# Reading the binding surface of FliH

A lone phenylalanine sits near the end of our target, the flagellar assembly protein FliH from Heyndrickxia. It belongs to a mostly helical site where aliphatic side chains mingle with glutamates and lysines. What should a small binder offer such a surface? Every structure here is predicted, and every verdict on binding is computed from those structures rather than measured.

Target sequence: MSKIIKSRTGVQSEIKAKVIEIKDISCLQPVEEIDETDPLEQEKKLILEKFQQQAHEIIQRAEQEALLIKNQTLEEKQAWNEEKALLIEEAKAIGFQQGLTEGQQQGFAQYNGQLDMVNQMTADLKGEYVRYIESAEKVILDLGMKAAERILHETIEEQPEKFLNIVKEALKEVKEHREVHILVHPTQYSFVIQCKDELDAIFPSNQQCYVYADDELSEFQCLIETSHGRVDASVDSQLTELKVKLMEFVEGETI

Starting binder: TIEIIIRIFARLLRLLQRLARELKESGNNLDYYFASAVIAGIKRVLAELRAIAARRRRRRRRA

The binder has 63 residues and meets the target with two helices, so any residue numbered above 63, such as that phenylalanine, Phe249, is the target's. Each candidate is made from, and compared with, the best design so far, which we call the template.

## 1. V45I

Is V45I, in the second helix, a favourable change?

Result: It is predicted to be neutral. Val45 only grazes the target's Ala147 and Ile151. Isoleucine adds a carbon, but the candidate cannot be placed reliably, so we cannot say what it reaches. The template stays.

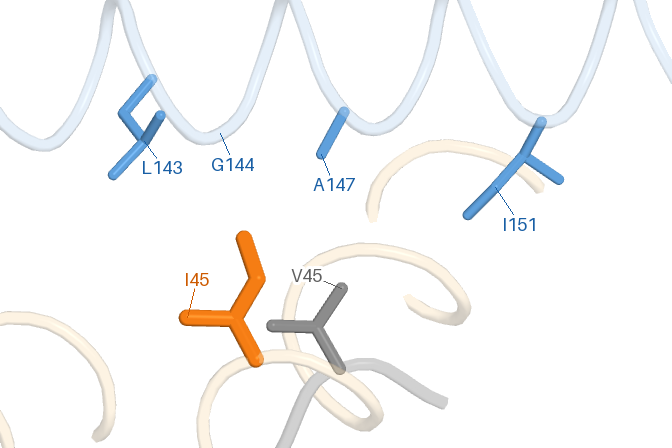
V45I near Leu143, Gly144, Ala147 and Ile151, with the old side chain gray, the new one orange and target residues blue. Throughout, dashed lines are the polar contacts of just the one model drawn; the text follows the consensus of the predictions, so the two can differ.

## 2. A37N

Is A37N, also in the second helix, likely to hurt the interaction?

Result: No, the predicted interaction stays about the same. Asparagine rests against Leu152 as alanine does, suggesting room for a small polar group. In the first helix, Arg7 loses its packing against Tyr129, and Ile8 against Ile133. We keep alanine.

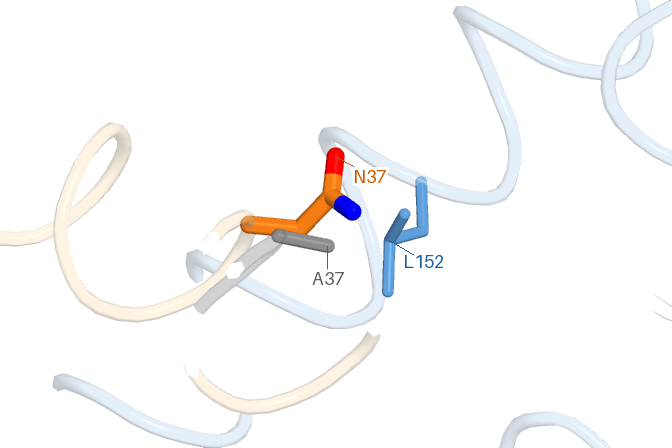
A37N beside the target's Leu152.

## 3. F34K

If we make F34K, do we lose affinity?

Result: Yes, predicted affinity falls. Phe34, in the second helix, lies against Ile166, Val235 and Gln238. The lysine candidate has no dependable pose, but a flexible, charged chain is plausibly a poor substitute for a ring on this largely nonpolar patch. Phenylalanine stays.

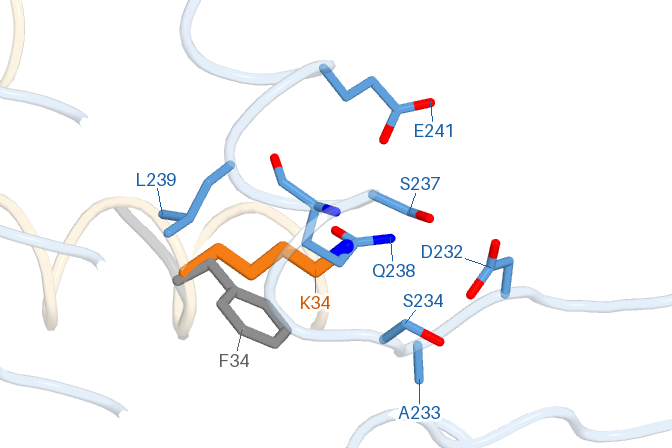
F34K, laid onto the template's pose, near Asp232, Ala233, Gln238 and Glu241.

## 4. R18W

How does R18W, in the first helix, affect recognition of the target?

Result: Modelled recognition is essentially unchanged. Arg18 forms a salt bridge with Glu253, whereas tryptophan leans on Phe249. Aromatic packing may offset the lost charge pair. The Arg7–Tyr129 and Ile8–Ile133 packing drops away here too, and the edit is set aside.

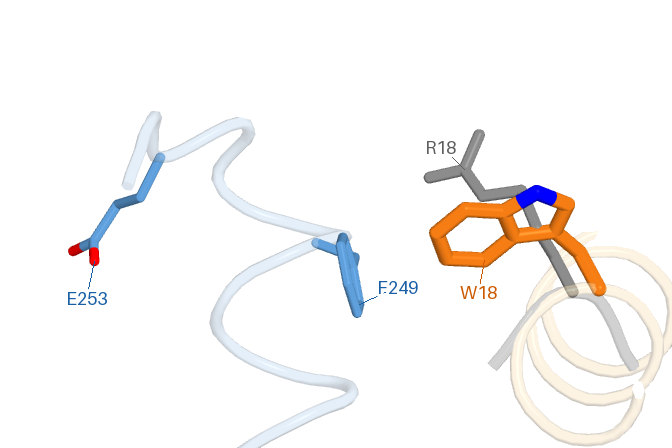
R18W beside Phe249 and Glu253.

## 5. L15K

What should we expect from L15K, one helical turn earlier?

Result: We expect no real effect on binding. Leu15 touches Val250, and lysine keeps that contact while adding Phe249, presumably through its hydrocarbon stem. It gains no salt bridge, and the same packing at Arg7 and Ile8 is lost. Leucine remains in the template.

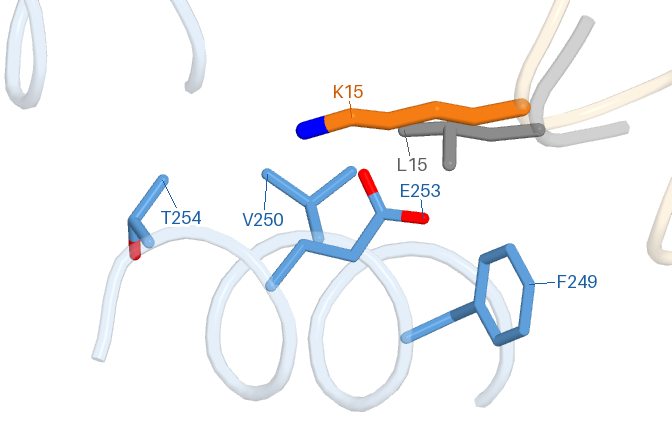
L15K with Phe249, Val250, Glu253 and Thr254.

## 6. L16I

How would you rate L16I: helps, hurts or neutral?

Result: Neutral, by prediction. Leu16, in the first helix, meets Leu242 and Leu246, but isoleucine, which branches nearer the backbone, keeps only Leu246. Elsewhere Arg44 gains a salt bridge with Glu154, and Arg7 loses its packing on Tyr129. These shifts may cancel, and the template stands.

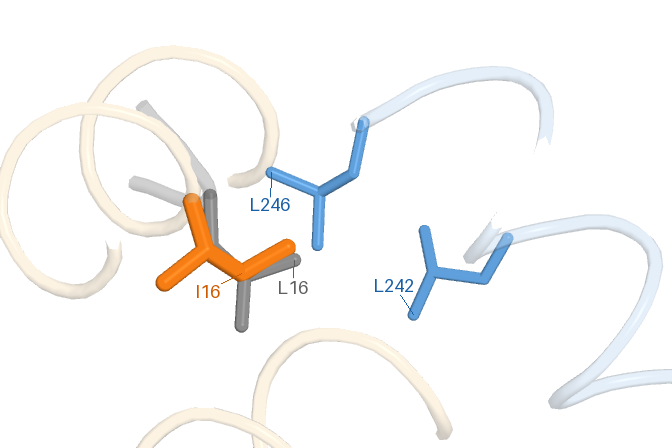
L16I next to Leu242 and Leu246.

## 7. L30I

Is the same swap favourable in the second helix, as L30I?

Result: It is predicted to be neither favourable nor harmful. Leu30 nestles among Glu169, Ala170, Glu173, Ala233 and Gln238, and its backbone hydrogen-bonds to Glu173. Isoleucine's similar size and greasiness may suffice, although this candidate's pose is too uncertain to tell. We keep leucine.

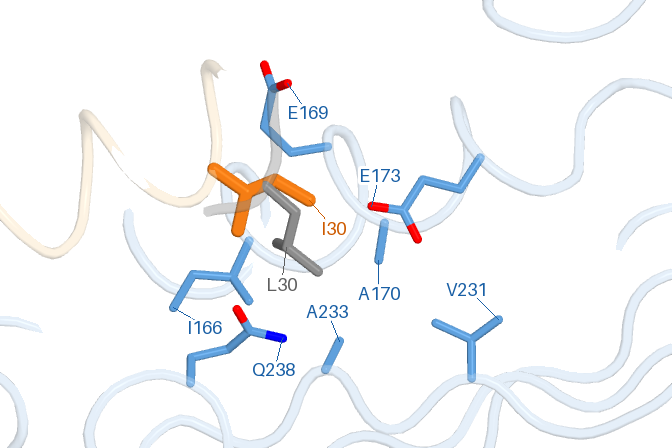
L30I among Glu169, Ala170, Glu173, Ala233 and Gln238.

## 8. L16Y

Is L16Y likely to hurt the interaction?

Result: No, the modelled interaction holds about level. Tyrosine keeps Leu242 and Leu246 and extends to Leu141 and Met145, while the Arg7–Tyr129 and Ile8–Ile133 packing goes. Taken with isoleucine, this suggests that position 16 accepts varied hydrophobic shapes without rewarding extra bulk. Leucine stays.

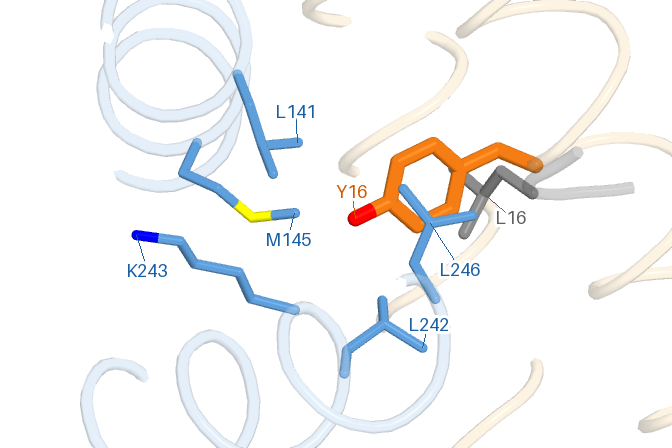
L16Y with Leu141, Met145, Leu242 and Leu246.

## 9. L30Q and F34D

If we make L30Q and F34D together, do we lose affinity?

Result: Yes, computed affinity drops. Both edits put polar groups where the template has well-packed hydrophobic ones, and no trustworthy pose emerges. Losing the ring beside Ile166 and Val235 would fit what F34K shows, but we cannot divide the blame. Neither edit is kept.

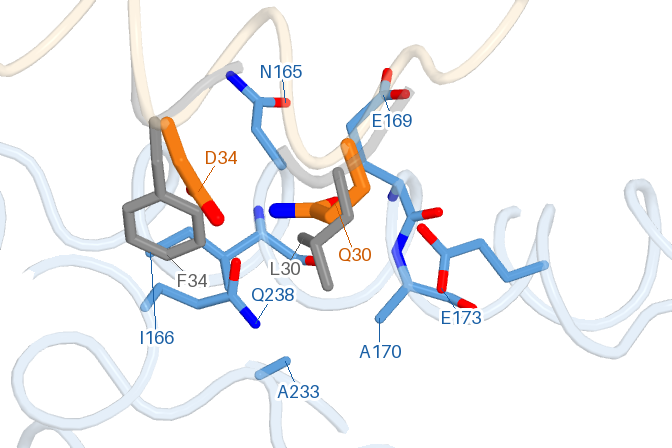
F34D and L30Q, laid onto the template's pose, near Ile166, Glu169, Glu173 and Gln238.

## 10. N29H

What does N29H, near the start of the second helix, do to recognition?

Result: Predicted recognition improves. Asn29 merely brushes Glu169, Lys172 and Glu173. Histidine settles against Lys172 and makes a backbone hydrogen bond to Glu173, though Arg7 loses its packing on Tyr129. The flat ring probably offers the lysine a broader surface. This candidate becomes the template.

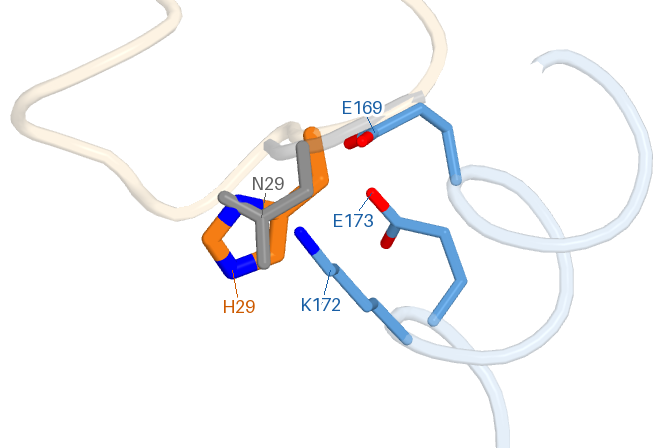
N29H beside Glu169, Lys172 and Glu173.

## 11. I5V and I8L

What is the expected effect of I5V with I8L, early in the first helix?

Result: The pair is expected to enhance binding. Ile5 rests on Ile140, which the shorter valine hardly reaches. In this template Ile8 contacts Glu137 and Ile140, whereas leucine contacts Ala136 and Ile140. That more nonpolar setting may suit it, but neither edit is tested alone, so neither earns the credit. Both enter the template.

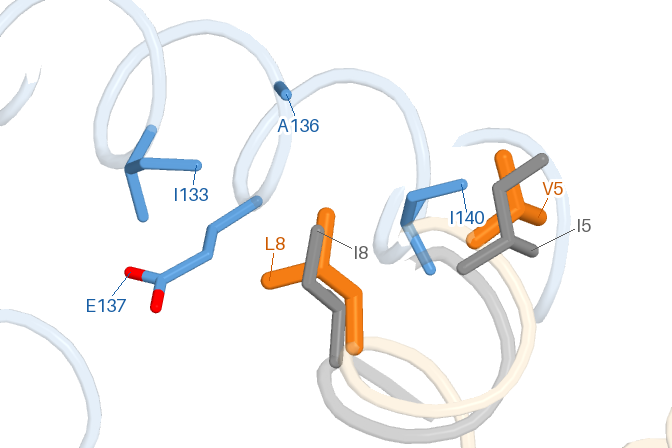
I8L and I5V with Ile133, Ala136, Glu137 and Ile140.

## 12. L12V and L30A

Does L12V combined with L30A help, hurt or make no difference?

Result: It is predicted to hurt badly. Leu12, in the first helix, covers Ile140 and Leu141, while Leu30 fills the space by Ala170 and Ala233. Shortening both probably strips packing from each helix at once. With no reliable pose and neither edit isolated, we cannot say which matters more. Both leucines stay.

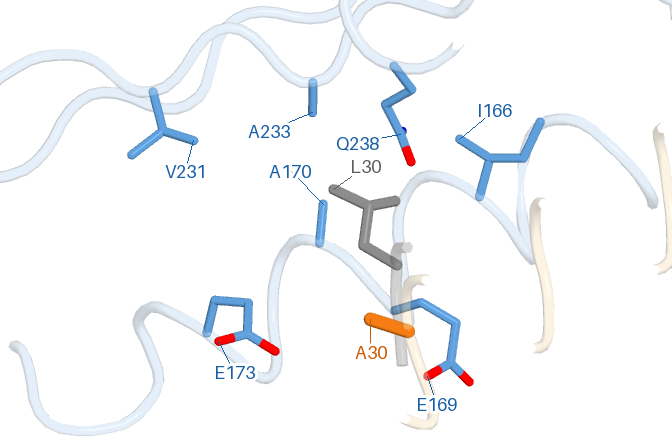
L30A among Glu169, Ala170, Glu173, Ala233 and Gln238.

## 13. G41V

Is G41V, in the second helix, a favourable change?

Result: Yes, it is predicted to be favourable. Gly41 has no side chain and scarcely meets Ile151. Valine sits against Ala147, Ala148 and Ile151, apparently filling space that the small alanines leave open. Ala37 loses touch with Leu152, yet the candidate comes out ahead and becomes the template.

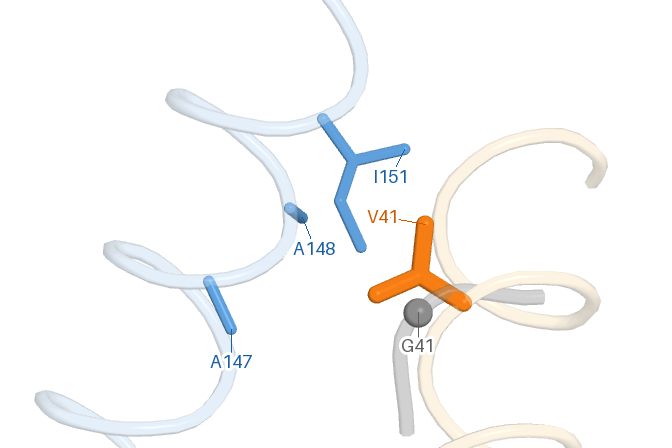
G41V against Ala147, Ala148 and Ile151.

## 14. L15R

Is L15R likely to hurt the interaction?

Result: No, it is predicted to help. Arginine keeps leucine's contact with Val250, adds Phe249, and forms salt bridges with Glu137 and Glu253. Recall that lysine, on an earlier template, finds similar packing without bridges or benefit. Positive charge alone therefore seems insufficient, and arginine's longer reach and broad charged tip may make the difference. Arg15 joins the template.

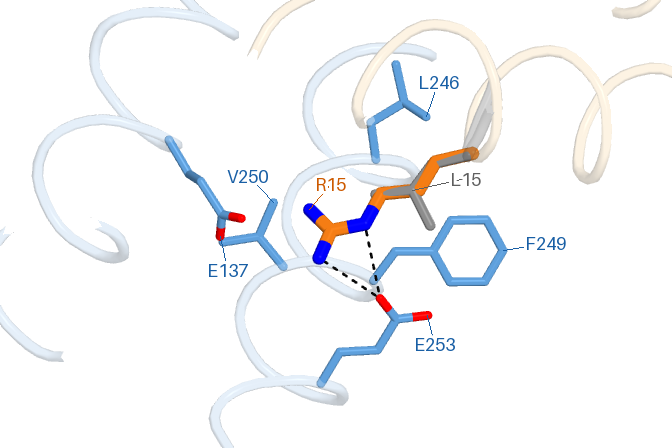
L15R with Glu137, Phe249, Val250 and Glu253.

## 15. R11K

If we make R11K, one turn away, do we lose affinity?

Result: No, predicted affinity is about the same. Lysine preserves the salt bridges of Arg11 with Glu137 and Glu253, giving up only the packing against Glu137. Here either positive side chain appears able to reach the acids. We keep arginine.

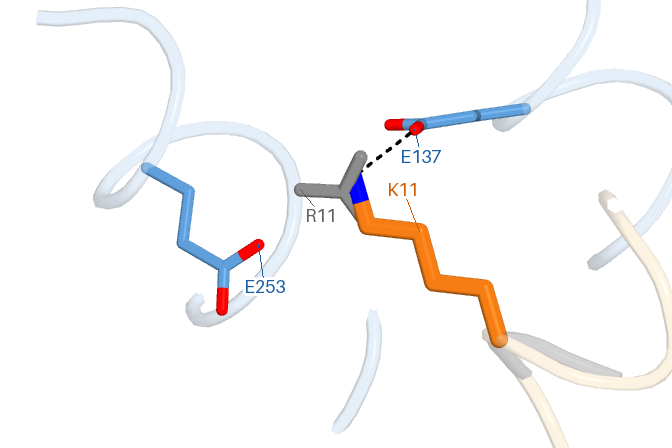
R11K beside Glu137 and Glu253.

## 16. E48V

How does E48V, further along the second helix, affect recognition?

Result: Computed recognition looks essentially the same. Neither glutamate nor valine makes a lasting contact with the target, which probably explains why removing the charge matters so little. The template is unchanged.

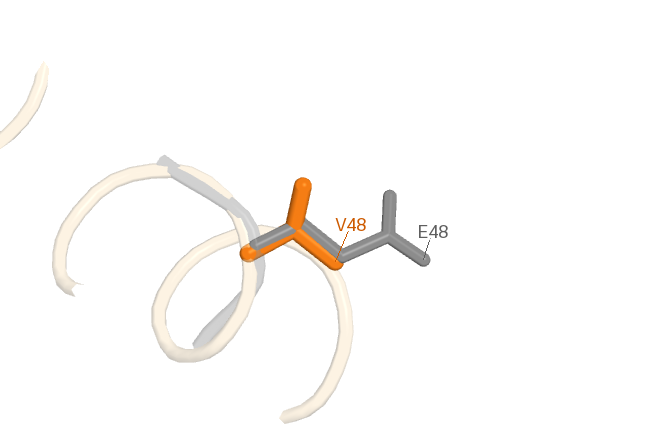
E48V, with no target residue close enough to be drawn.

## What does this target want?

The best design overall is candidate 14, carrying I5V, I8L, L15R, N29H and G41V. It is predicted to bind far better than the start, and its modelled interface is a confident one.

Final binder: TIEIVIRLFARLLRRLQRLARELKESGNHLDYYFASAVIAVIKRVLAELRAIAARRRRRRRRA

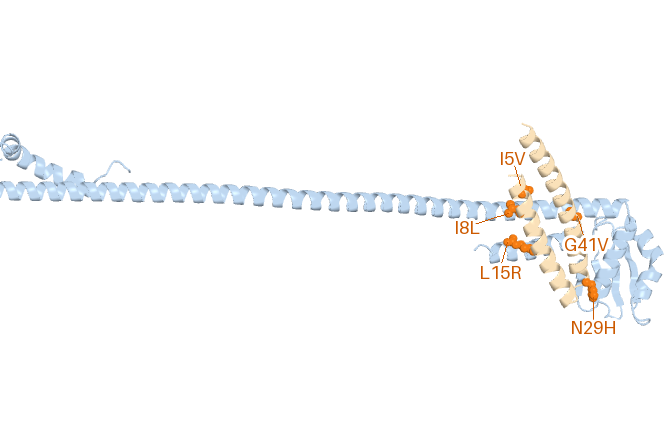
The whole final complex, with the target pale blue, the binder pale orange and side chains that differ from the start as orange spheres.

Along the first helix, the predictions favor a hydrophobic stripe: Leu8 and Phe9 on the target's Ile140, Leu12 on Leu141, and Leu16 and Leu19 on Leu242 and Leu246. Beside it, positive side chains at 11, 15 and 18 face the acidic patch of Glu137 and Glu253. Arginine is preferred at 15, while lysine serves at 11 and tryptophan is tolerated at 18.

Along the second helix, they favor histidine at 29 against Lys172, a leucine-sized hydrophobe at 30, and phenylalanine at 34 against Ile166 and Val235. Tyr33 and Val38 extend this packing, and valine at 41 occupies the space by Ala147, Ala148 and Ile151.

What should we avoid? The predictions argue against a charge at 34 and against shrinking 12 and 30 together. They show little to gain from extra bulk at 16 or from the edits tried at 37, 45 and 48.